The target is an Immunity protein 35 domain-containing protein from Desulfovibrionaceae.

Target sequence: MTKMSQSAAARVEDLLREQLSELGIEVAKLEPHVVAENMKCDVFSDESMIYYWKGEPILRVEPESSEDGTTSWRMYTKDDLPAQ

Starting nanobody, numbered sequentially along the chain: EVQLLESGGGEVQPGGSLRLSCAASGFTISDYSMSWYRQAPGKQREWVSTINRVGLTHYAESVKGRFTISRDNAKNTLYLQMSSLRAEDTAVYYCAKDSSTGIFGNPFKADFDYWGQGTLVTVKP

Here is the predicted structure of the unmutated complex.
Amino acid sequence: MTKMSQSAAARVEDLLREQLSELGIEVAKLEPHVVAENMKCDVFSDESMIYYWKGEPILRVEPESSEDGTTSWRMYTKDDLPAQ
Amino acid sequence: EVQLLESGGGEVQPGGSLRLSCAASGFTISDYSMSWYRQAPGKQREWVSTINRVGLTHYAESVKGRFTISRDNAKNTLYLQMSSLRAEDTAVYYCAKDSSTGIFGNPFKADFDYWGQGTLVTVKP
Repeated sequence: MTKMSQSAAARVEDLLREQLSELGIEVAKLEPHVVAENMKCDVFSDESMIYYWKGEPILRVEPESSEDGTTSWRMYTKDDLPAQ
Repeated sequence: EVQLLESGGGEVQPGGSLRLSCAASGFTISDYSMSWYRQAPGKQREWVSTINRVGLTHYAESVKGRFTISRDNAKNTLYLQMSSLRAEDTAVYYCAKDSSTGIFGNPFKADFDYWGQGTLVTVKP
């Protein structure tokens, strides 16, 4: 399994907080069960993953090979989805 | 002292079910992300499933729909319910405590500081 850097992992956490904040949800004030009841994360065999809130995708994360052979992580919010 | 004790492994026919347990002591499992890993003979250790501090679950695609991770906070115990078992599920299964601090977590940045000794699951041909 490809390892994600600390900085990339922190960005995933930050983006999730931002997406929930845009929905009017302050994560610091949520009870843990509310997150578990409303959030889902799917992990795929290509090592991409999608977080959902109440069934709607809010963040997609996927690995990307750079020209020098290193792996970086691309992150897409609902409003920033590229044409695929 | 942190300890993780896996149990519930054994021999099972293809299509069968097993429930693995991981009894934890020395810490409260609901305060951390907890994971199951497995290692087949001659292969690298493979991530199976994670449950984070808020109860969000993650599964490897190879086990999704067949395995369920859960915990019982009153018993301080982590579980892996396995069903529809296949020969390729044969491995030693380990539970692991994650020291990372993310609220949502993800399996690609897990930082495990403690591991159990493992429990063997054999799916017979």

Every structure and effect described here is computed rather than measured, with each outcome resting on how a structure prediction model rates the interface.

## Variant 1

Q: The binder's F104, in CDR3, packs against target E13, L16, L20, V27, V35 and M39. What does F to N at position 104 do?

A: It is predicted to impair binding greatly, and the model cannot place the binder with confidence. Small, polar asparagine is probably a poor match for this largely hydrophobic pocket.

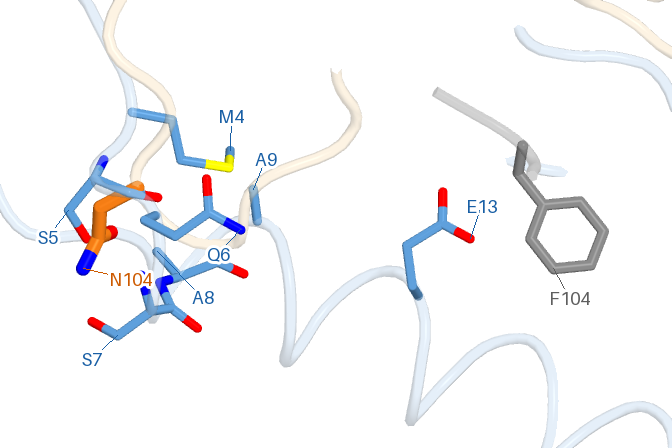
F to N at position 104, overlaid on the earlier pose, with the old side chain gray, the new one orange and target residues including M4, Q6, A9 and E13 blue. These views use one predicted model apiece and draw its polar contacts as dashes; the text counts only contacts that most of the models share.

## Variant 2

Q: The binder's I103 hydrogen-bonds to target E13 through its backbone. How does I to H at position 103 fare?

A: By the model, this variant is far less likely to bind, and no reliable pose emerges. Histidine could make the same backbone bond, so that contact does not explain the loss.

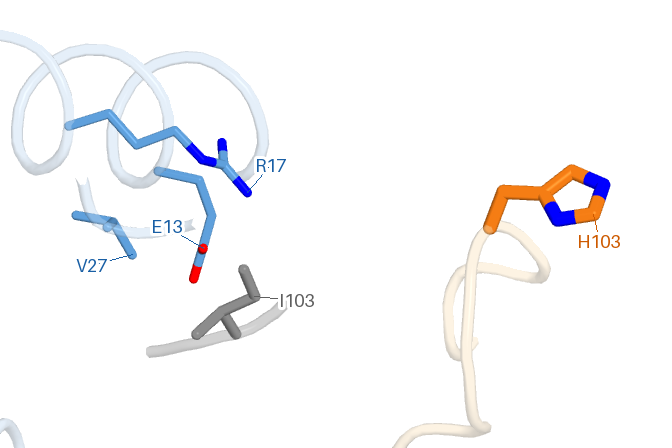
I to H at position 103, overlaid on the earlier pose beside target E13, R17 and V27.

## Variant 3

Q: The binder's F108 sits among target M1, M4, V43, E47, M49 and W73, with a backbone hydrogen bond to M4. What follows from F to A at position 108?

A: The mutation is predicted to impair binding. The pose becomes uncertain, plausibly because a methyl group leaves most of the ring's space empty.

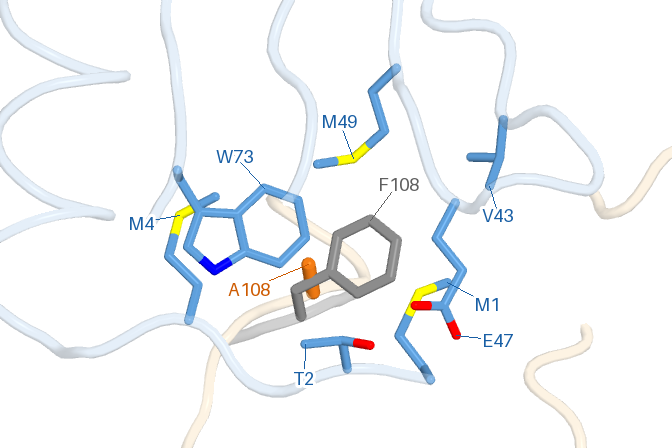
F to A at position 108, among target M1, M4, V43, M49 and W73.

## Variant 4

Q: What about F to L at position 108, in that same methionine-rich target pocket?

A: The model rates this variant less likely to bind than the start and leaves its placement unsettled. Leucine is hydrophobic, but its branched shape may not reproduce the packing of a flat ring.

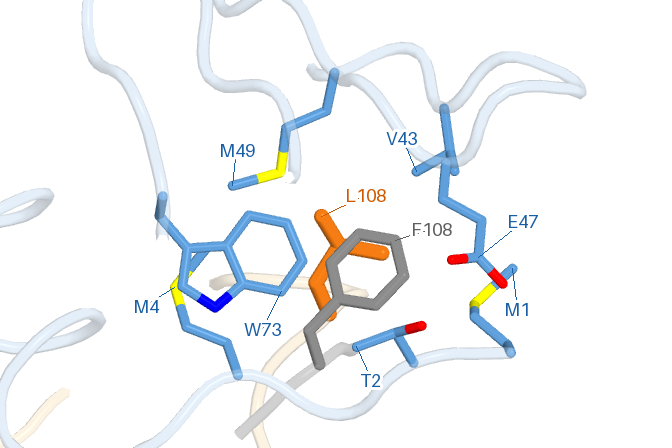
F to L at position 108, with target M1, M4, M49 and W73.

## Variant 5

Q: The ring of binder F104 lies against target L16, L20, V27 and their neighbors. What is the effect of F to L at position 104?

A: Predicted binding is greatly impaired, so the start remains the running best. There is no dependable pose to inspect, but hydrophobicity alone seems insufficient for this pocket.

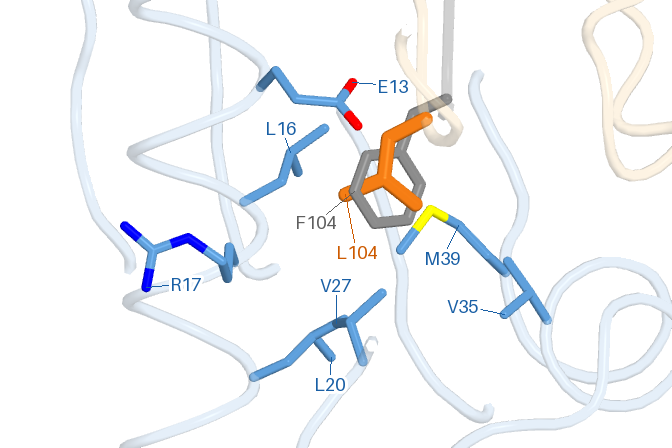
F to L at position 104, among target L16, L20, V27, V35 and M39.

## Variant 6

Q: The binder's K109, in CDR3, lies along target M4, S5, Q6 and A9 and hydrogen-bonds to Q6. What does K to F at position 109 do?

A: It is predicted to improve binding greatly and becomes the running best. F109 touches the same residues without the hydrogen bond, and probably covers them at a lower cost than partly burying a charge. Elsewhere, binder L56 gains contact with target V35, while binder V54 loses target P32.

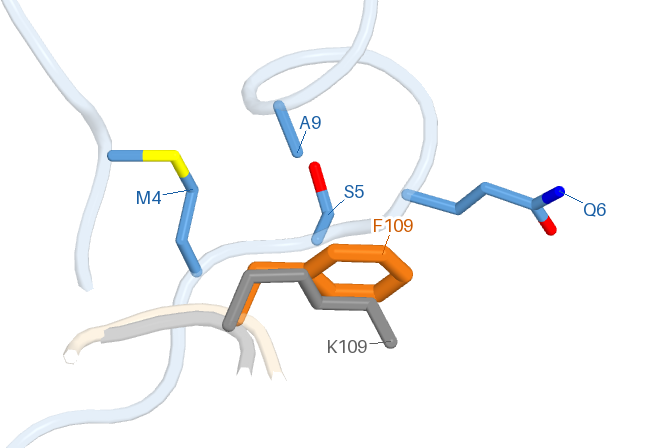
K to F at position 109, beside target M4, S5, Q6 and A9.

## Variant 7

Q: With F109 carried forward, binder F108 still contacts target M1, M4, V43, E47, M49 and W73. How does F to R at position 108 fare?

A: This variant is far less likely to bind, by the model, which finds no convincing pose. Despite the acidic target E47 nearby, placing a charge among so many nonpolar groups is likely costly.

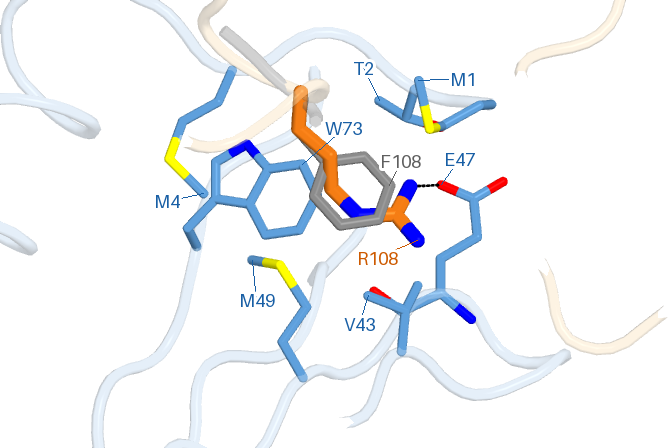
F to R at position 108, with target M4, V43, E47, M49 and W73.

## Variant 8

Q: The binder's F109 rests on target M4, S5, Q6 and A9. What happens with F to Y at position 109?

A: Relative to the running best, the mutation is predicted to impair binding. Tyrosine touches the same residues, so the contacts offer no explanation; its hydroxyl may lose water without gaining a partner.

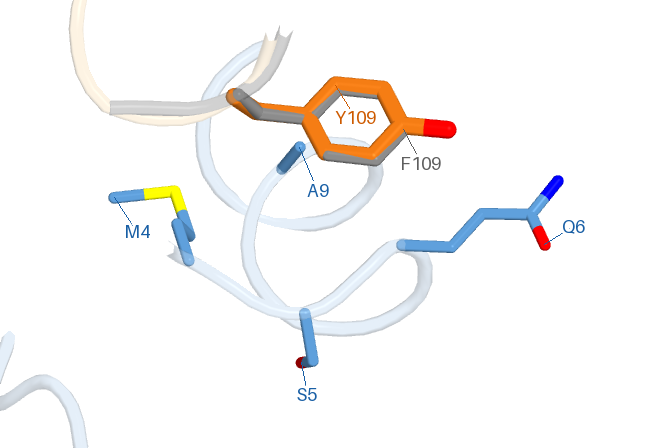
F to Y at position 109, beside target M4, S5, Q6 and A9.

## Variant 9

Q: In CDR2, binder V54 packs against target V35. What does V to A at position 54 do?

A: The model finds the variant less likely to bind. A54 still reaches target V35, but binder L56 no longer does. Binder E61 also loses a hydrogen bond to target S45, and binder K64 its salt bridge to target D42, suggesting that the smaller side chain lets the binder shift.

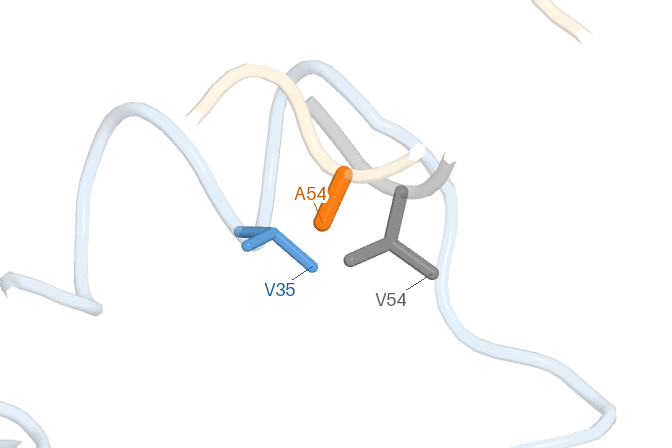
V to A at position 54, next to target V35.

## Variant 10

Q: The binder's G55 only grazes target V35. What comes of G to P at position 55?

A: Binding is predicted to be greatly impaired, with no trustworthy pose. Glycine allows backbone angles that proline cannot adopt, so the mutation may distort CDR2.

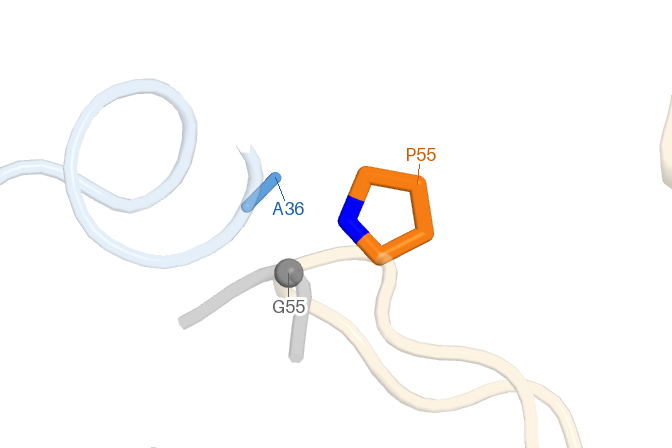
G to P at position 55, near target A36.

## Variant 11

Q: How does V to T at position 54 affect the binder, whose valine meets target V35?

A: By the model, it is far less likely to bind, and its placement is uncertain. Threonine is about valine's size, so the likely cause is a hydroxyl replacing a methyl at a nonpolar contact.

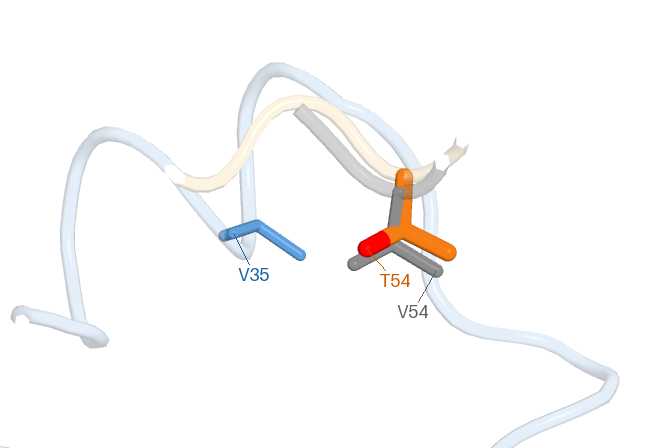
V to T at position 54, overlaid on the earlier pose beside target V35.

## Variant 12

Q: The ring of binder F108 reaches target M49 and W73, among others. What does F to V at position 108 do?

A: It is predicted to impair binding greatly. The model settles on no clear pose; short, branched valine presumably fits the ring's space poorly.

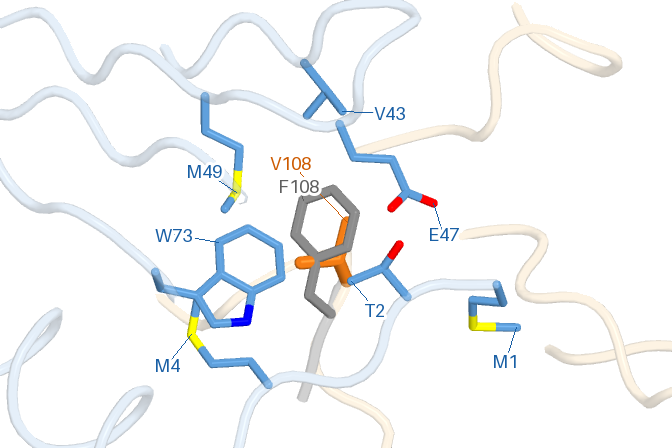
F to V at position 108, among target M1, M4, V43, M49 and W73.

## Variant 13

Q: Binder F108 has the same target neighbors as at the start. How does F to L at position 108 fare with F109 beside it?

A: The model makes this variant far less likely to bind than the running best, again without a reliable pose. The neighboring ring apparently cannot compensate for the missing one.

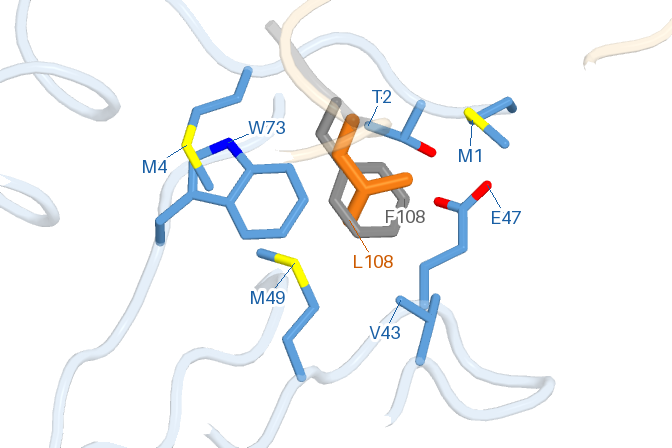
F to L at position 108, with target M4, V43, M49 and W73.

## Variant 14

Q: In CDR2, binder H58 lies against C41 and V43 on a target strand. What is the effect of H to I at position 58?

A: The mutation is predicted to improve binding and joins F109 in the running best. I58 keeps both contacts, and its hydrocarbon side chain probably suits these nonpolar residues better than a polar imidazole does.

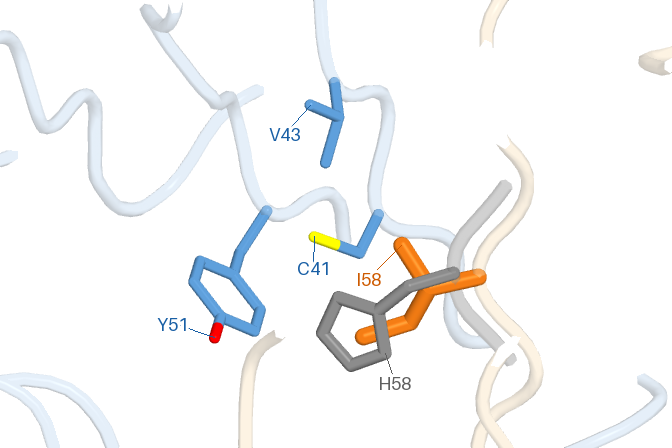
H to I at position 58, beside target C41, V43 and Y51.

## Variant 15

Q: In the running best, binder I103 touches target V27 and makes its backbone hydrogen bond to target E13. What does I to L at position 103 do?

A: This variant is more likely to bind, by the model, and becomes the running best. L103 keeps the hydrogen bond but loses the V27 contact, while binder P107 gains contact with target V43. Moving the branch away from the backbone may help CDR3 settle, though the contacts give no clear reason.

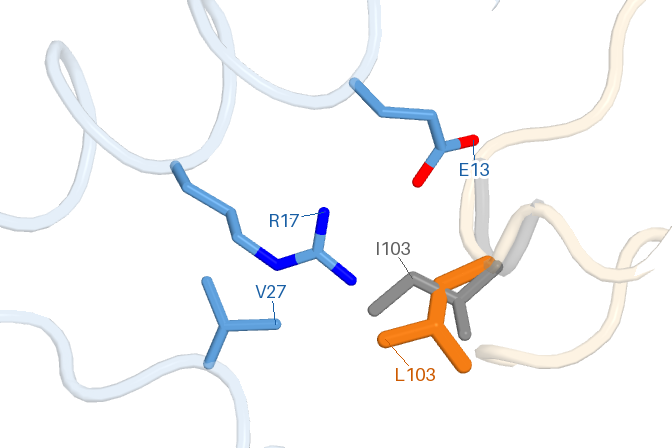
I to L at position 103, near target E13, R17 and V27.

## Variant 16

Q: With I58, L103 and F109 in place, binder F108 retains its original target contacts. What follows from F to A at position 108 now?

A: It is predicted to impair binding. A108 keeps target M1, M4 and W73 and the backbone bond, but loses V43, E47 and M49. Binder P107 picks up target M49 as nearby contacts rearrange, which seemingly cannot make up for an underfilled pocket.

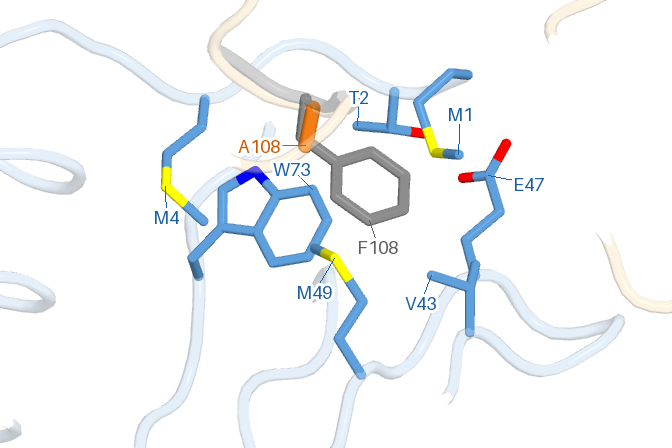
F to A at position 108, with target M1, M4, V43, E47, M49 and W73.

## Variant 17

Q: Binder F104 now packs against target E13, L16, L20, V27 and M39, with backbone hydrogen bonds to E13 and Y51. How does F to Y at position 104 fare?

A: Predicted binding is greatly impaired. Y104 keeps the backbone bonds and gains target V35 but loses L20 and V27, while binder L56 loses V35. The hydroxyl probably displaces the ring within a pocket ill suited to a polar tip.

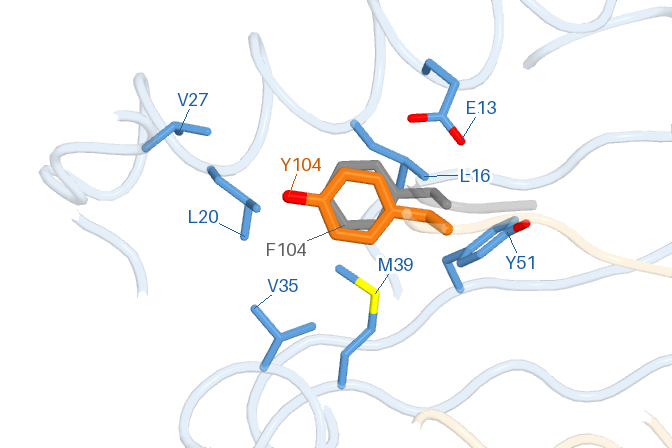
F to Y at position 104, among target E13, L16, L20, V27, V35 and M39.

## Variant 18

Q: The binder's I58 covers target C41 and V43. What does I to E at position 58 do?

A: The model judges the variant far less likely to bind and cannot dock it confidently. A carboxylate would likely shed water against this nonpolar patch with little in return.

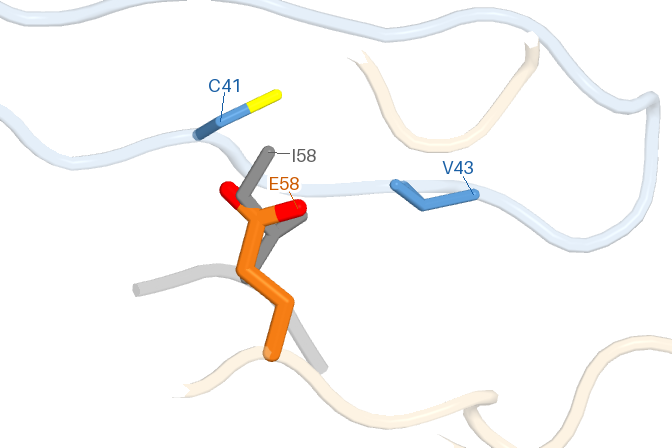
I to E at position 58, beside target C41 and V43.

## The final design

Variant 15 is the overall best and, by the model, is far more likely to bind than the start, with a confidently predicted interface. It carries H to I at position 58, I to L at position 103 and K to F at position 109.

Final sequence: EVQLLESGGGEVQPGGSLRLSCAASGFTISDYSMSWYRQAPGKQREWVSTINRVGLTIYAESVKGRFTISRDNAKNTLYLQMSSLRAEDTAVYYCAKDSSTGLFGNPFFADFDYWGQGTLVTVKP

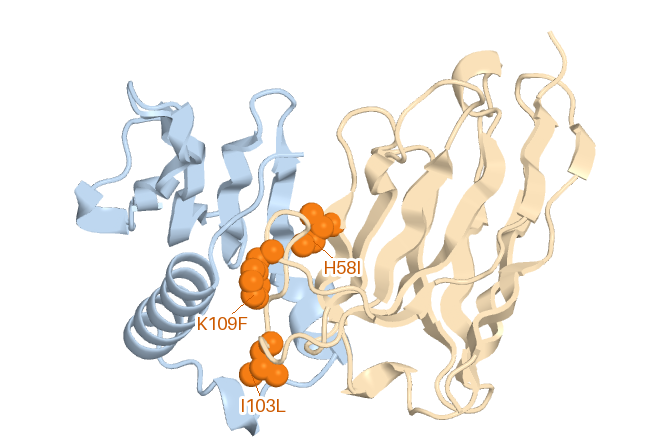
The final complex, with the target pale blue, the binder pale orange and side chains that differ from the start as orange spheres.

## What this target wants

The predictions favor phenylalanines in CDR3: F104 against target L16, L20, V27 and M39; F108 among target M1, M4, V43, M49 and W73; and F109 along target M4, S5, Q6 and A9. Around them, they favor aliphatic side chains at binder positions 54 (valine), 58 (isoleucine) and 103 (leucine). Binder L56 adds modelled packing, and framework E61 and K64 add polar contacts, though no variant tests them.

The predictions disfavor smaller side chains at 54, 104 and 108, tyrosine at 104 or 109, proline in place of G55, and polar or charged residues at the hydrophobic positions.